Client: The site is mostly a stretch of beta strands where hydrophobic side chains lie among charged ones. How does a binder cover the greasy parts while accommodating the charges and the polar backbone? The target is a DUF7683 domain-containing protein from Tellurirhabdus.

Target sequence: MALDTEDPGPIQRVVSVFEKESSQFVKLIPLQHFSLEKYKATFDVPANDPSMHEFYEISPEHMPLFRDENIGFAFDEHIYYVECARIEKESSA

Starting nanobody: QVQLQESGGGLVQPGGSLRLSCAASGSSIRGKQMGWYRQAPGKQREPVAISNPDGSTEYAEPVKGRFTISRDNAQNKVYLQMNSLKPEDTAVYYCWLFDRSKFTLSWGQGTQVTVSS

Here is the predicted structure of the unmutated complex.
């Protein structure tokens, strides 16, 4: 899907994973199924971020959104966020 | 800016093997999360194998025991060894790299794998 944007390039919606105790980054999980409408209906998205470009912490009540993502949530050990990663454009070496 | 170039795809009979290669330039692969996705005609791109910076690996259920992801830091490459190939493995295979410091994803252009008798 092509993005119609003035930004430095298209984005990839992702889940970022951090250790709860240490805050160390664990891994990134690219989302297979993102729907802005469904996500905005579930997360408390402020009016000044209508496209969900900020990061949003995932809580157990959000689990229906991730049913088809094959993510093994372990909230007692990890913190999870929905956020955007930029897709790096190819350039001449 | 990272560039990824896949190679090693092709036509193979069921039960055969292929080794995919992903050459990275513009950044070291050391410390980066890398992996392989695939996309079959008419389907969404799906994960295949992931190599984490800490040496751990993860595989999608349909490929466990048949595919192995590995790294060669000296050559700045990531590989996907595919054994016991099946027609349902037919897809374009994409290499990807996540650079945490820039919070960017880089995708290769893909290499076609076709498994047919």
């Amino acid at each position: 899907m092509a993005l119609d944007t003035e930004d430095p390039g298209p984005i990839q919606r992702v889940v970022s994973v951090f250790e709860k105790e240490s805050s160390q980054f664990v891994k990134l999980i690219p989302l297979q199924h993102f729907s802005l409408e469904k996500y905005k209906a579930t997360f408390d998205v402020p009016a000044n971020d209508p496209s969900m470009h900020e990061f949003y912490e995932i809580s157990p009540e959000h689990m229906p959104l991730f049913r088809d993502e094959n993510i093994g949530f372990a909230f007692d050990e990890h913190i999870y966020y929905v956020e955007c990663a930029r897709i790096e454009k190819e350039s001449s070496a | 800016q990272v560039q990824l170039q896949e190679s090693g795809g092709g036509l193979v009979q069921p039960g055969g093997s292929l080794r995919l290669s992903c050459a990275a330039s513009g950044s070291s692969i050391r410390g980066k999360q890398m992996g392989w996705y695939r996309q079959a005609p008419g389907k969404q791109r799906e994960p295949v194998a992931i190599s984490n910076p800490d040496g751990s690996t993860e595989y999608a259920e349909p490929v466990k025991g048949r595919f192995t992801i590995s790294r060669d830091n000296a050559q700045n490459k990531v590989y996907l060894q595919m054994n016991s190939l099946k027609p349902e493995d037919t897809a374009v295979y994409y290499c990807w790299l996540f650079d945490r410091s820039k919070f960017t994803l880089s995708w290769g252009q893909g290499t076609q794998v076709t498994v047919s008798s």

Consultant: It has to match shape and polarity together. Every structure and binding effect here is a computed prediction rather than a measurement. Numbering runs sequentially along each chain, without an antibody scheme. At the start, the binder's CDR3 pairs its backbone with the target's R86 and E88, while its other two CDRs and its framework add contacts around the target's K27 and P30.

Client: Take the binder mutation T104K. Does it hurt or help binding?

Consultant: It is predicted to hurt badly. The binder's T104, in CDR3, rests against the target's R86, and with lysine no reliable complex emerges. A likely reason is that it puts a positive charge beside the arginine's own.

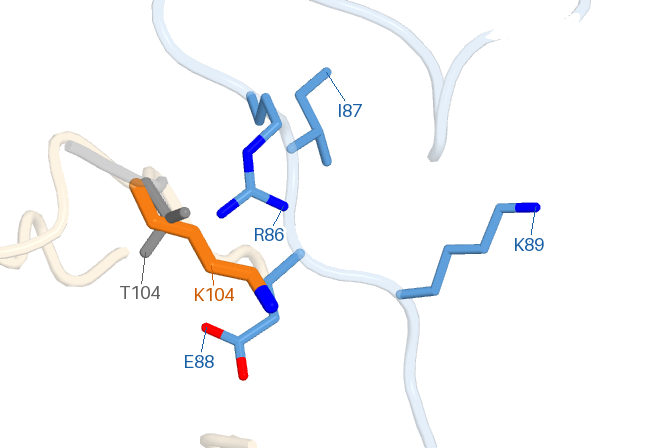
T104K laid onto the earlier pose near the target's R86 and E88, with the old side chain gray, the new one orange and target residues blue. The close-ups each come from a single predicted structure, whose polar contacts are dashed; a bond that most other predictions lack is treated as absent in the text.

Client: Would R100M outcompete the baseline?

Consultant: Plausibly not; they look evenly matched in the prediction. The binder's R100, also in CDR3, lies against the target's F25. Methionine keeps that contact and reaches the target's F18 too. This suggests that the arginine's long hydrocarbon stem matters more than its charge. The baseline keeps R100.

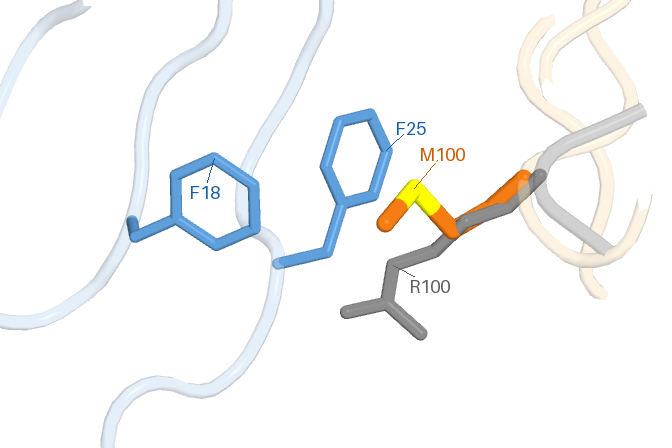
R100M beside the target's F18 and F25.

Client: Suppose I say F103L would impair recognition. True?

Consultant: True, the predicted impairment is severe. The binder's F103 covers the target's L28, E83, C84 and A85, and its backbone hydrogen-bonds to that of the target's R86. The leucine variant has no dependable pose. Leucine is hydrophobic too, but its shorter, forked shape may fit this patch poorly.

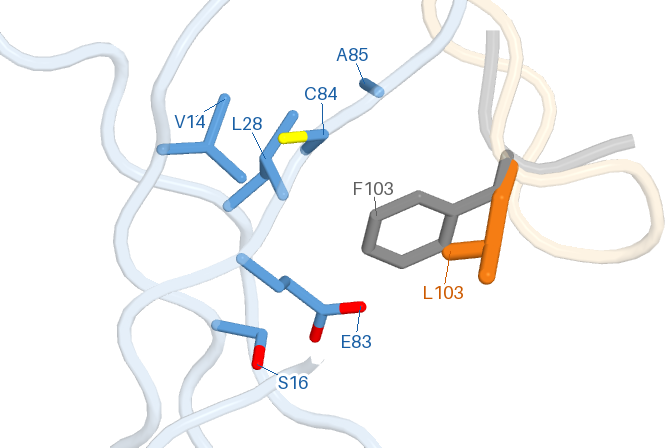
F103L with the target's L28, E83, C84 and A85.

Client: Should R100N be avoided?

Consultant: Yes, predicted binding drops. Asparagine still touches the target's F25, as arginine does, so the contacts alone don't explain the loss. A short, polar amide is probably a poorer cover for an aromatic ring.

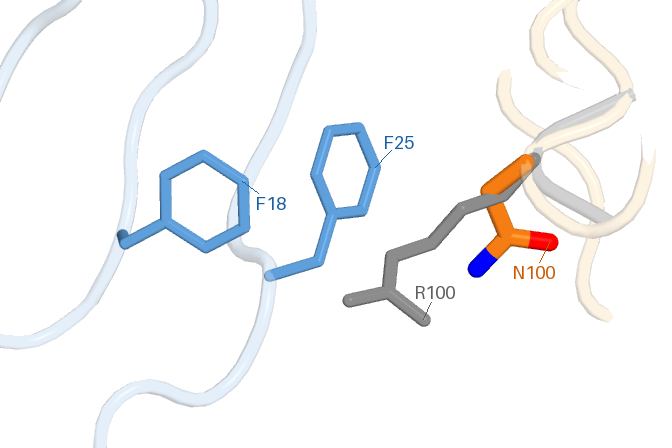
R100N beside the target's F18 and F25.

Client: Does L105I help or hurt?

Consultant: It helps in the prediction, and I105 enters the baseline. Both residues nestle against the target's Q12, L28 and A85 and make backbone hydrogen bonds to its R86 and E88. With the partners unchanged, the reason is uncertain. Isoleucine branches at its beta carbon and favors extended backbone, which may suit this strand-like pairing.

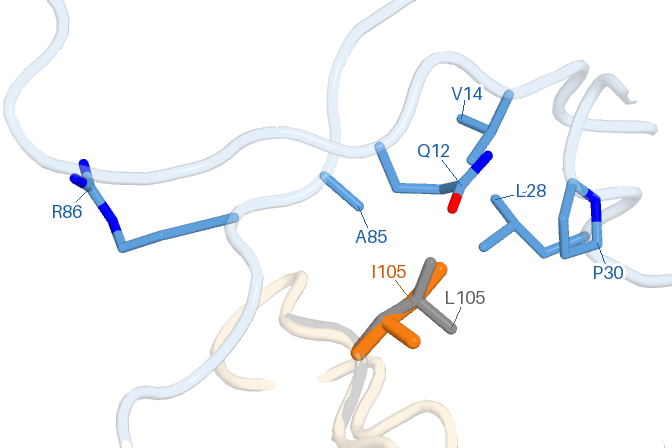
L105I among the target's Q12, L28, A85 and R86.

Client: Would a variant with N52I and I105L beat that baseline?

Consultant: No, it is predicted to lose heavily. The binder's N52, in CDR2, only grazes the target's K27, while I105 sits on the target's Q12, L28 and A85. The double variant finds no convincing placement. Since the starting design docks with leucine at 105, suspicion falls on N52I, though the contacts don't show why.

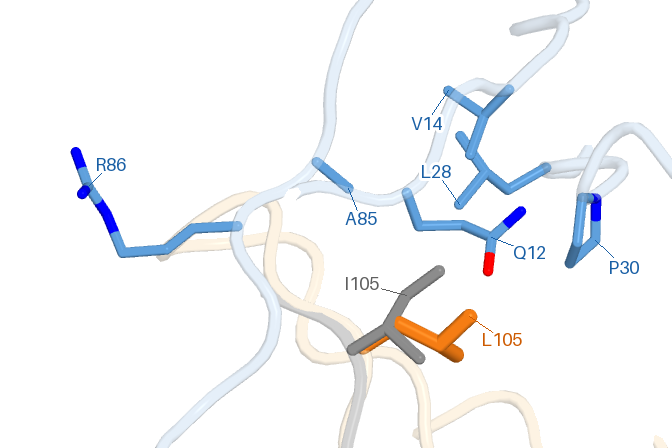
I105L laid onto the earlier pose near the target's Q12, L28 and A85.

Client: Is it true that F98L with S106L would impair recognition?

Consultant: Yes, and sharply, according to the model. In CDR3, F98 lies across the target's F25 and L28, and S106 hydrogen-bonds to the target's E88. No trustworthy pose remains. One mutation removes an aromatic ring and the other a hydroxyl, and this variant cannot separate their effects.

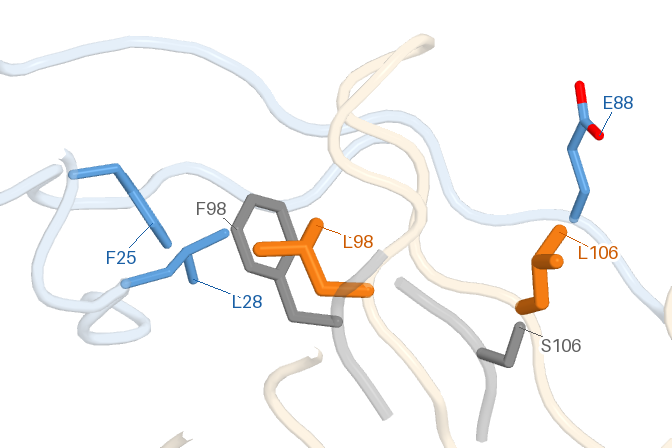
F98L and S106L with the target's F25, L28 and E88.

Client: Is E58K one to avoid?

Consultant: Yes, computed binding falls steeply. The binder's E58, in CDR2, lies against the target's K27 and forms a salt bridge with it. With lysine there, the complex cannot be modelled with confidence. Turning an attraction into a repulsion between two lysines is the natural explanation.

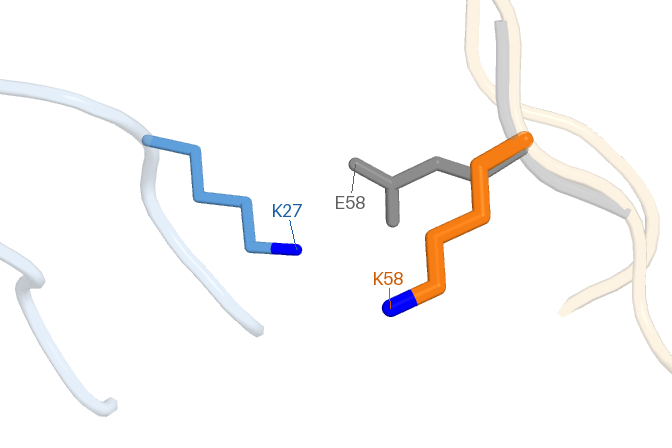
E58K laid onto the earlier pose beside the target's K27.

Client: Do E58N and T104Y together hurt or help?

Consultant: They are expected to hurt a great deal, and no clear binding mode survives. Asparagine lacks the charge that E58 offers the target's K27, and tyrosine is far bulkier than the threonine lying against the target's R86. Either change, or both, could be responsible.

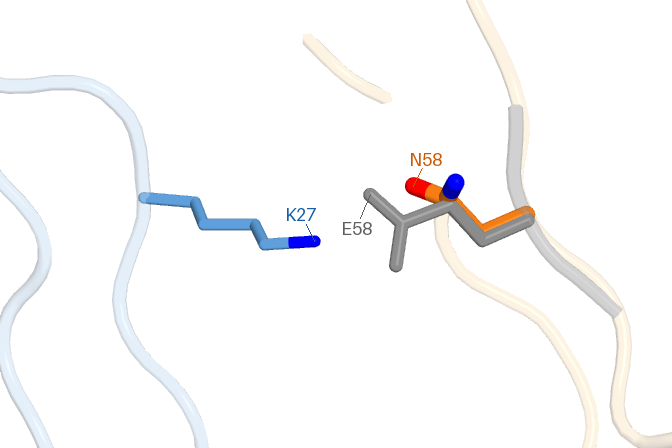
E58N laid onto the earlier pose beside the target's K27.

Client: Would F103M outcompete the baseline?

Consultant: Plausibly not; the two are predicted to be about level. Methionine keeps the target's E83 and A85 and the backbone bond to its R86, but gives up its L28 and C84. Elsewhere, the binder's Q33 and N52 gain contacts with the target's L28 and K27, while the binder's Q44 leaves the target's H33 and the binder's K102 loses its salt bridge to the target's E88. A flexible, unbranched chain may adapt where leucine cannot. F103 stays.

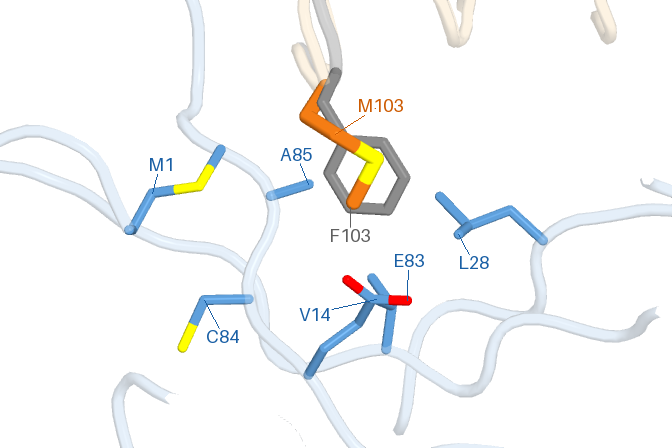
F103M with the target's L28, E83, C84 and A85.

Client: Would F98L on its own impair recognition?

Consultant: It would, severely, in the prediction. The phenylalanine spans the target's F25 and L28, and leucine yields no credible complex. So this mutation is damaging even without S106L, probably because a broad ring covers those two side chains better.

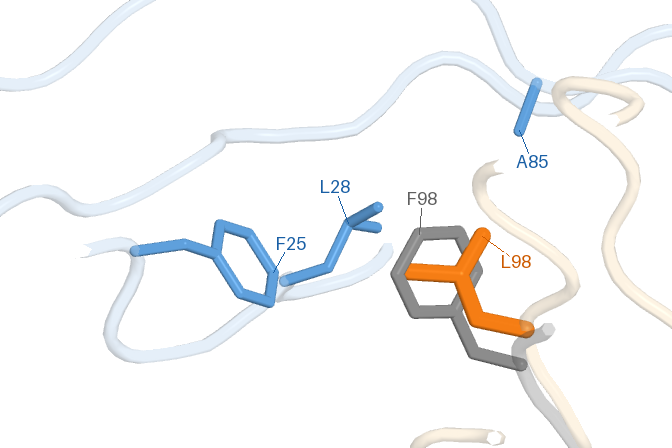
F98L near the target's F25, L28 and A85.

Client: Should I steer clear of I105D?

Consultant: Yes, modelled binding plunges and the pose becomes unreliable. The binder's I105 fits against the target's Q12, L28 and A85. Aspartate would put a charge into that largely nonpolar spot, presumably shedding water without gaining a compensating partner.

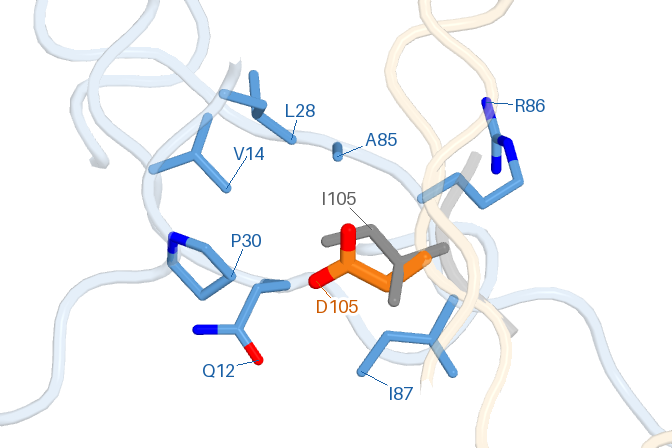
I105D laid onto the earlier pose near the target's Q12, L28 and A85.

Client: Does R100T hurt or help?

Consultant: It hurts considerably, by prediction. Threonine still meets the target's F25, as arginine does, although the binder's framework Q44 loses touch with the target's H33. That hardly accounts for so large a drop. Taken with the methionine and asparagine variants, it suggests that position 100 needs a long side chain.

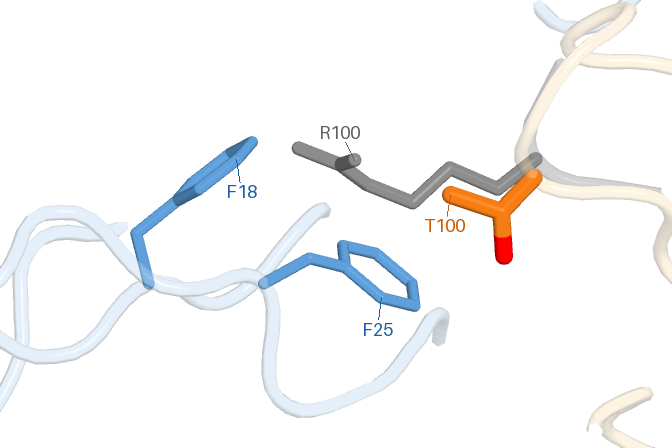
R100T beside the target's F18 and F25.

Client: Could I105Q outcompete the baseline?

Consultant: No, it is expected to lose by a wide margin. Isoleucine's fit against the target's Q12, L28 and A85 gives way to no well-defined pose. Glutamine is uncharged, so polarity alone seems poorly tolerated here, even beside the target's own glutamine.

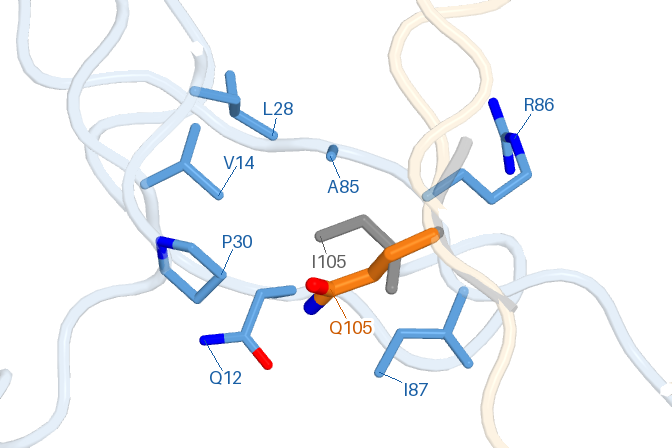
I105Q laid onto the earlier pose near the target's Q12, L28 and A85.

Client: Say I claim that K32L with K102R would impair recognition. True?

Consultant: Not true; predicted recognition improves, and both join the baseline. The binder's position 32, in CDR1, has no lasting target contact before or after. In CDR3, R102 keeps the lysine's salt bridge to the target's E88 and adds a hydrogen bond involving backbone with the target's R86.

The binder's Q33 and T104 also gain contacts with the target's L28 and E88, while the binder's V2, Q44 and P47 lose theirs with the target's E88, H33 and Q32, respectively. Arginine's wider reach for hydrogen bonds could contribute, but neither mutation can be credited alone.

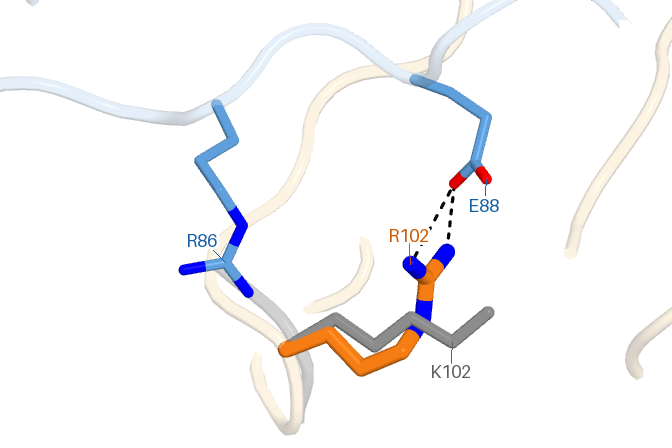
K102R with the target's R86 and E88.

Client: Should R30I be avoided?

Consultant: Not necessarily; it is predicted to be neutral. Neither arginine nor isoleucine at this CDR1 position touches the target consistently, which probably explains the indifference. The binder's E58 gains some packing against the target's K27, without evident benefit. The baseline retains its R30.

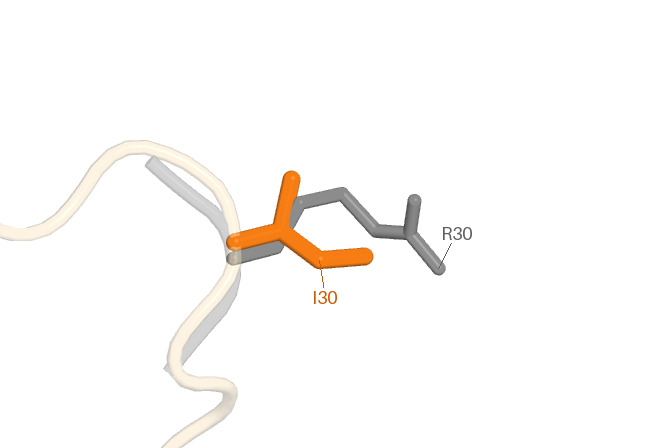
R30I, with no target residue close enough to be drawn.

Client: Do P53K and F103S help or hurt?

Consultant: Together they are computed to hurt greatly. In this baseline, the binder's P53, in CDR2, touches the target's F25, and F103 covers the target's E83, C84 and A85. The variant has no believable docking. Serine would leave that patch bare, and lysine replaces a rigid ring with a flexible, charged chain, but the blame cannot be divided.

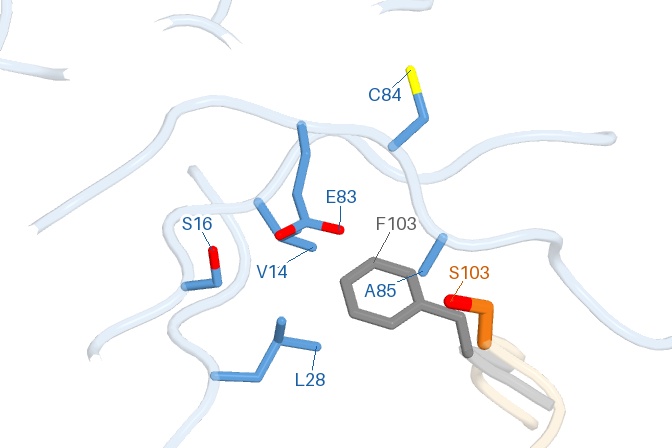
F103S with the target's L28, E83, C84 and A85.

Client: Would F103W outcompete the baseline?

Consultant: Yes, the prediction is that it would, and W103 is carried forward. Where phenylalanine touches the target's E83, C84 and A85, tryptophan spreads over its S16, F25, L28, E83 and A85. It keeps the backbone pairing with the target's R86 and adds hydrogen bonds to the target's E83 and C84 backbone. A larger ring bearing an NH donor appears to suit a patch that is both greasy and polar.

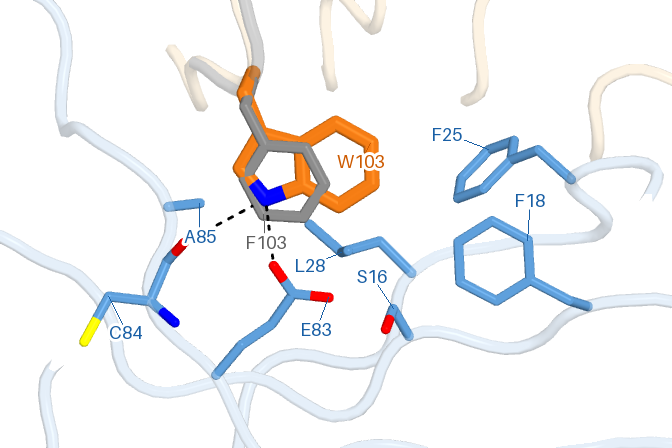
F103W among the target's S16, F25, L28, E83, C84 and A85.

Client: With W103 in place, is it true that F98L would impair recognition?

Consultant: True, the predicted loss is large. This time a pose holds, with leucine touching the target's F25 and L28 just as phenylalanine does, but the binder's W96 loses contact with the target's P30. The ring at 98 may also help position neighboring side chains. F98 stays.

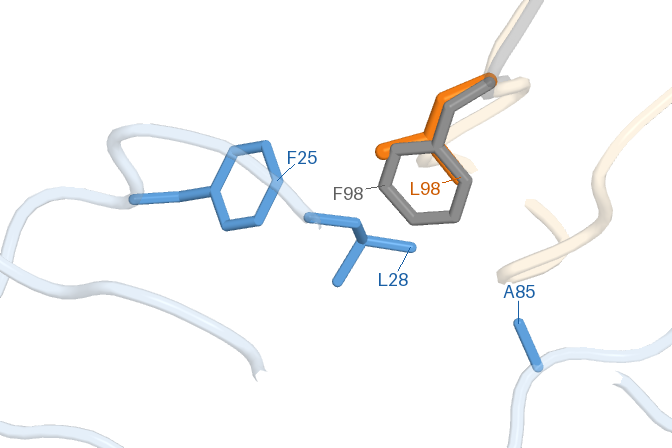
F98L beside the target's F25, L28 and A85.

Client: Which design comes out best overall?

Consultant: The one carrying K32L, K102R, F103W and L105I. It is predicted to bind far better than the starting nanobody, with a confidently modelled interface.

Final sequence: QVQLQESGGGLVQPGGSLRLSCAASGSSIRGLQMGWYRQAPGKQREPVAISNPDGSTEYAEPVKGRFTISRDNAQNKVYLQMNSLKPEDTAVYYCWLFDRSRWTISWGQGTQVTVSS

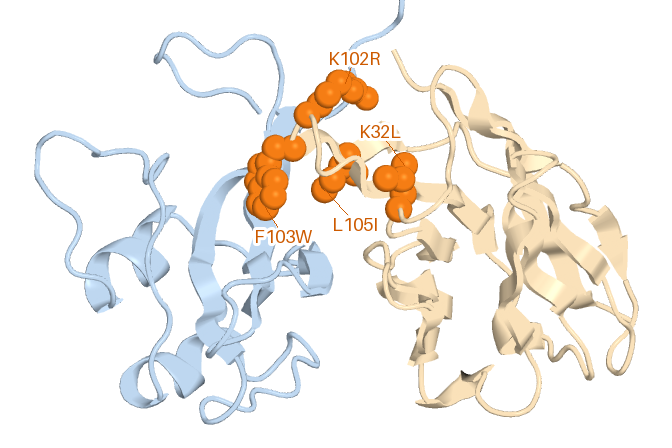
The whole final complex, with the target pale blue, the binder pale orange and side chains that differ from the start as orange spheres.

Client: So what does this target want from a binder?

Consultant: The predictions favor a CDR3 that pairs its backbone with the target's R86 and E88 while covering the target's F25, L28 and A85. On the binder, that means phenylalanine at 98, isoleucine at 105 and tryptophan at 103, where it can also make hydrogen bonds. Position 100 does best with a long chain, arginine or methionine, against the target's F25.

Around that core, the models favor the binder's E58 opposite the target's K27, and T104 beside the target's R86. The binder's R102 pairs with the target's E88, though its benefit appears only in combination with L32. The binder's Y37 and W96 rest on the target's P30, but no variant tests them.

The predictions argue against lysine at binder positions 58 and 104, leucine at 98 or 103, short polar residues at 100, and polar or charged ones at 105. Hydrophobicity alone does not appear to be enough, because each side chain also needs the shape to fit its patch.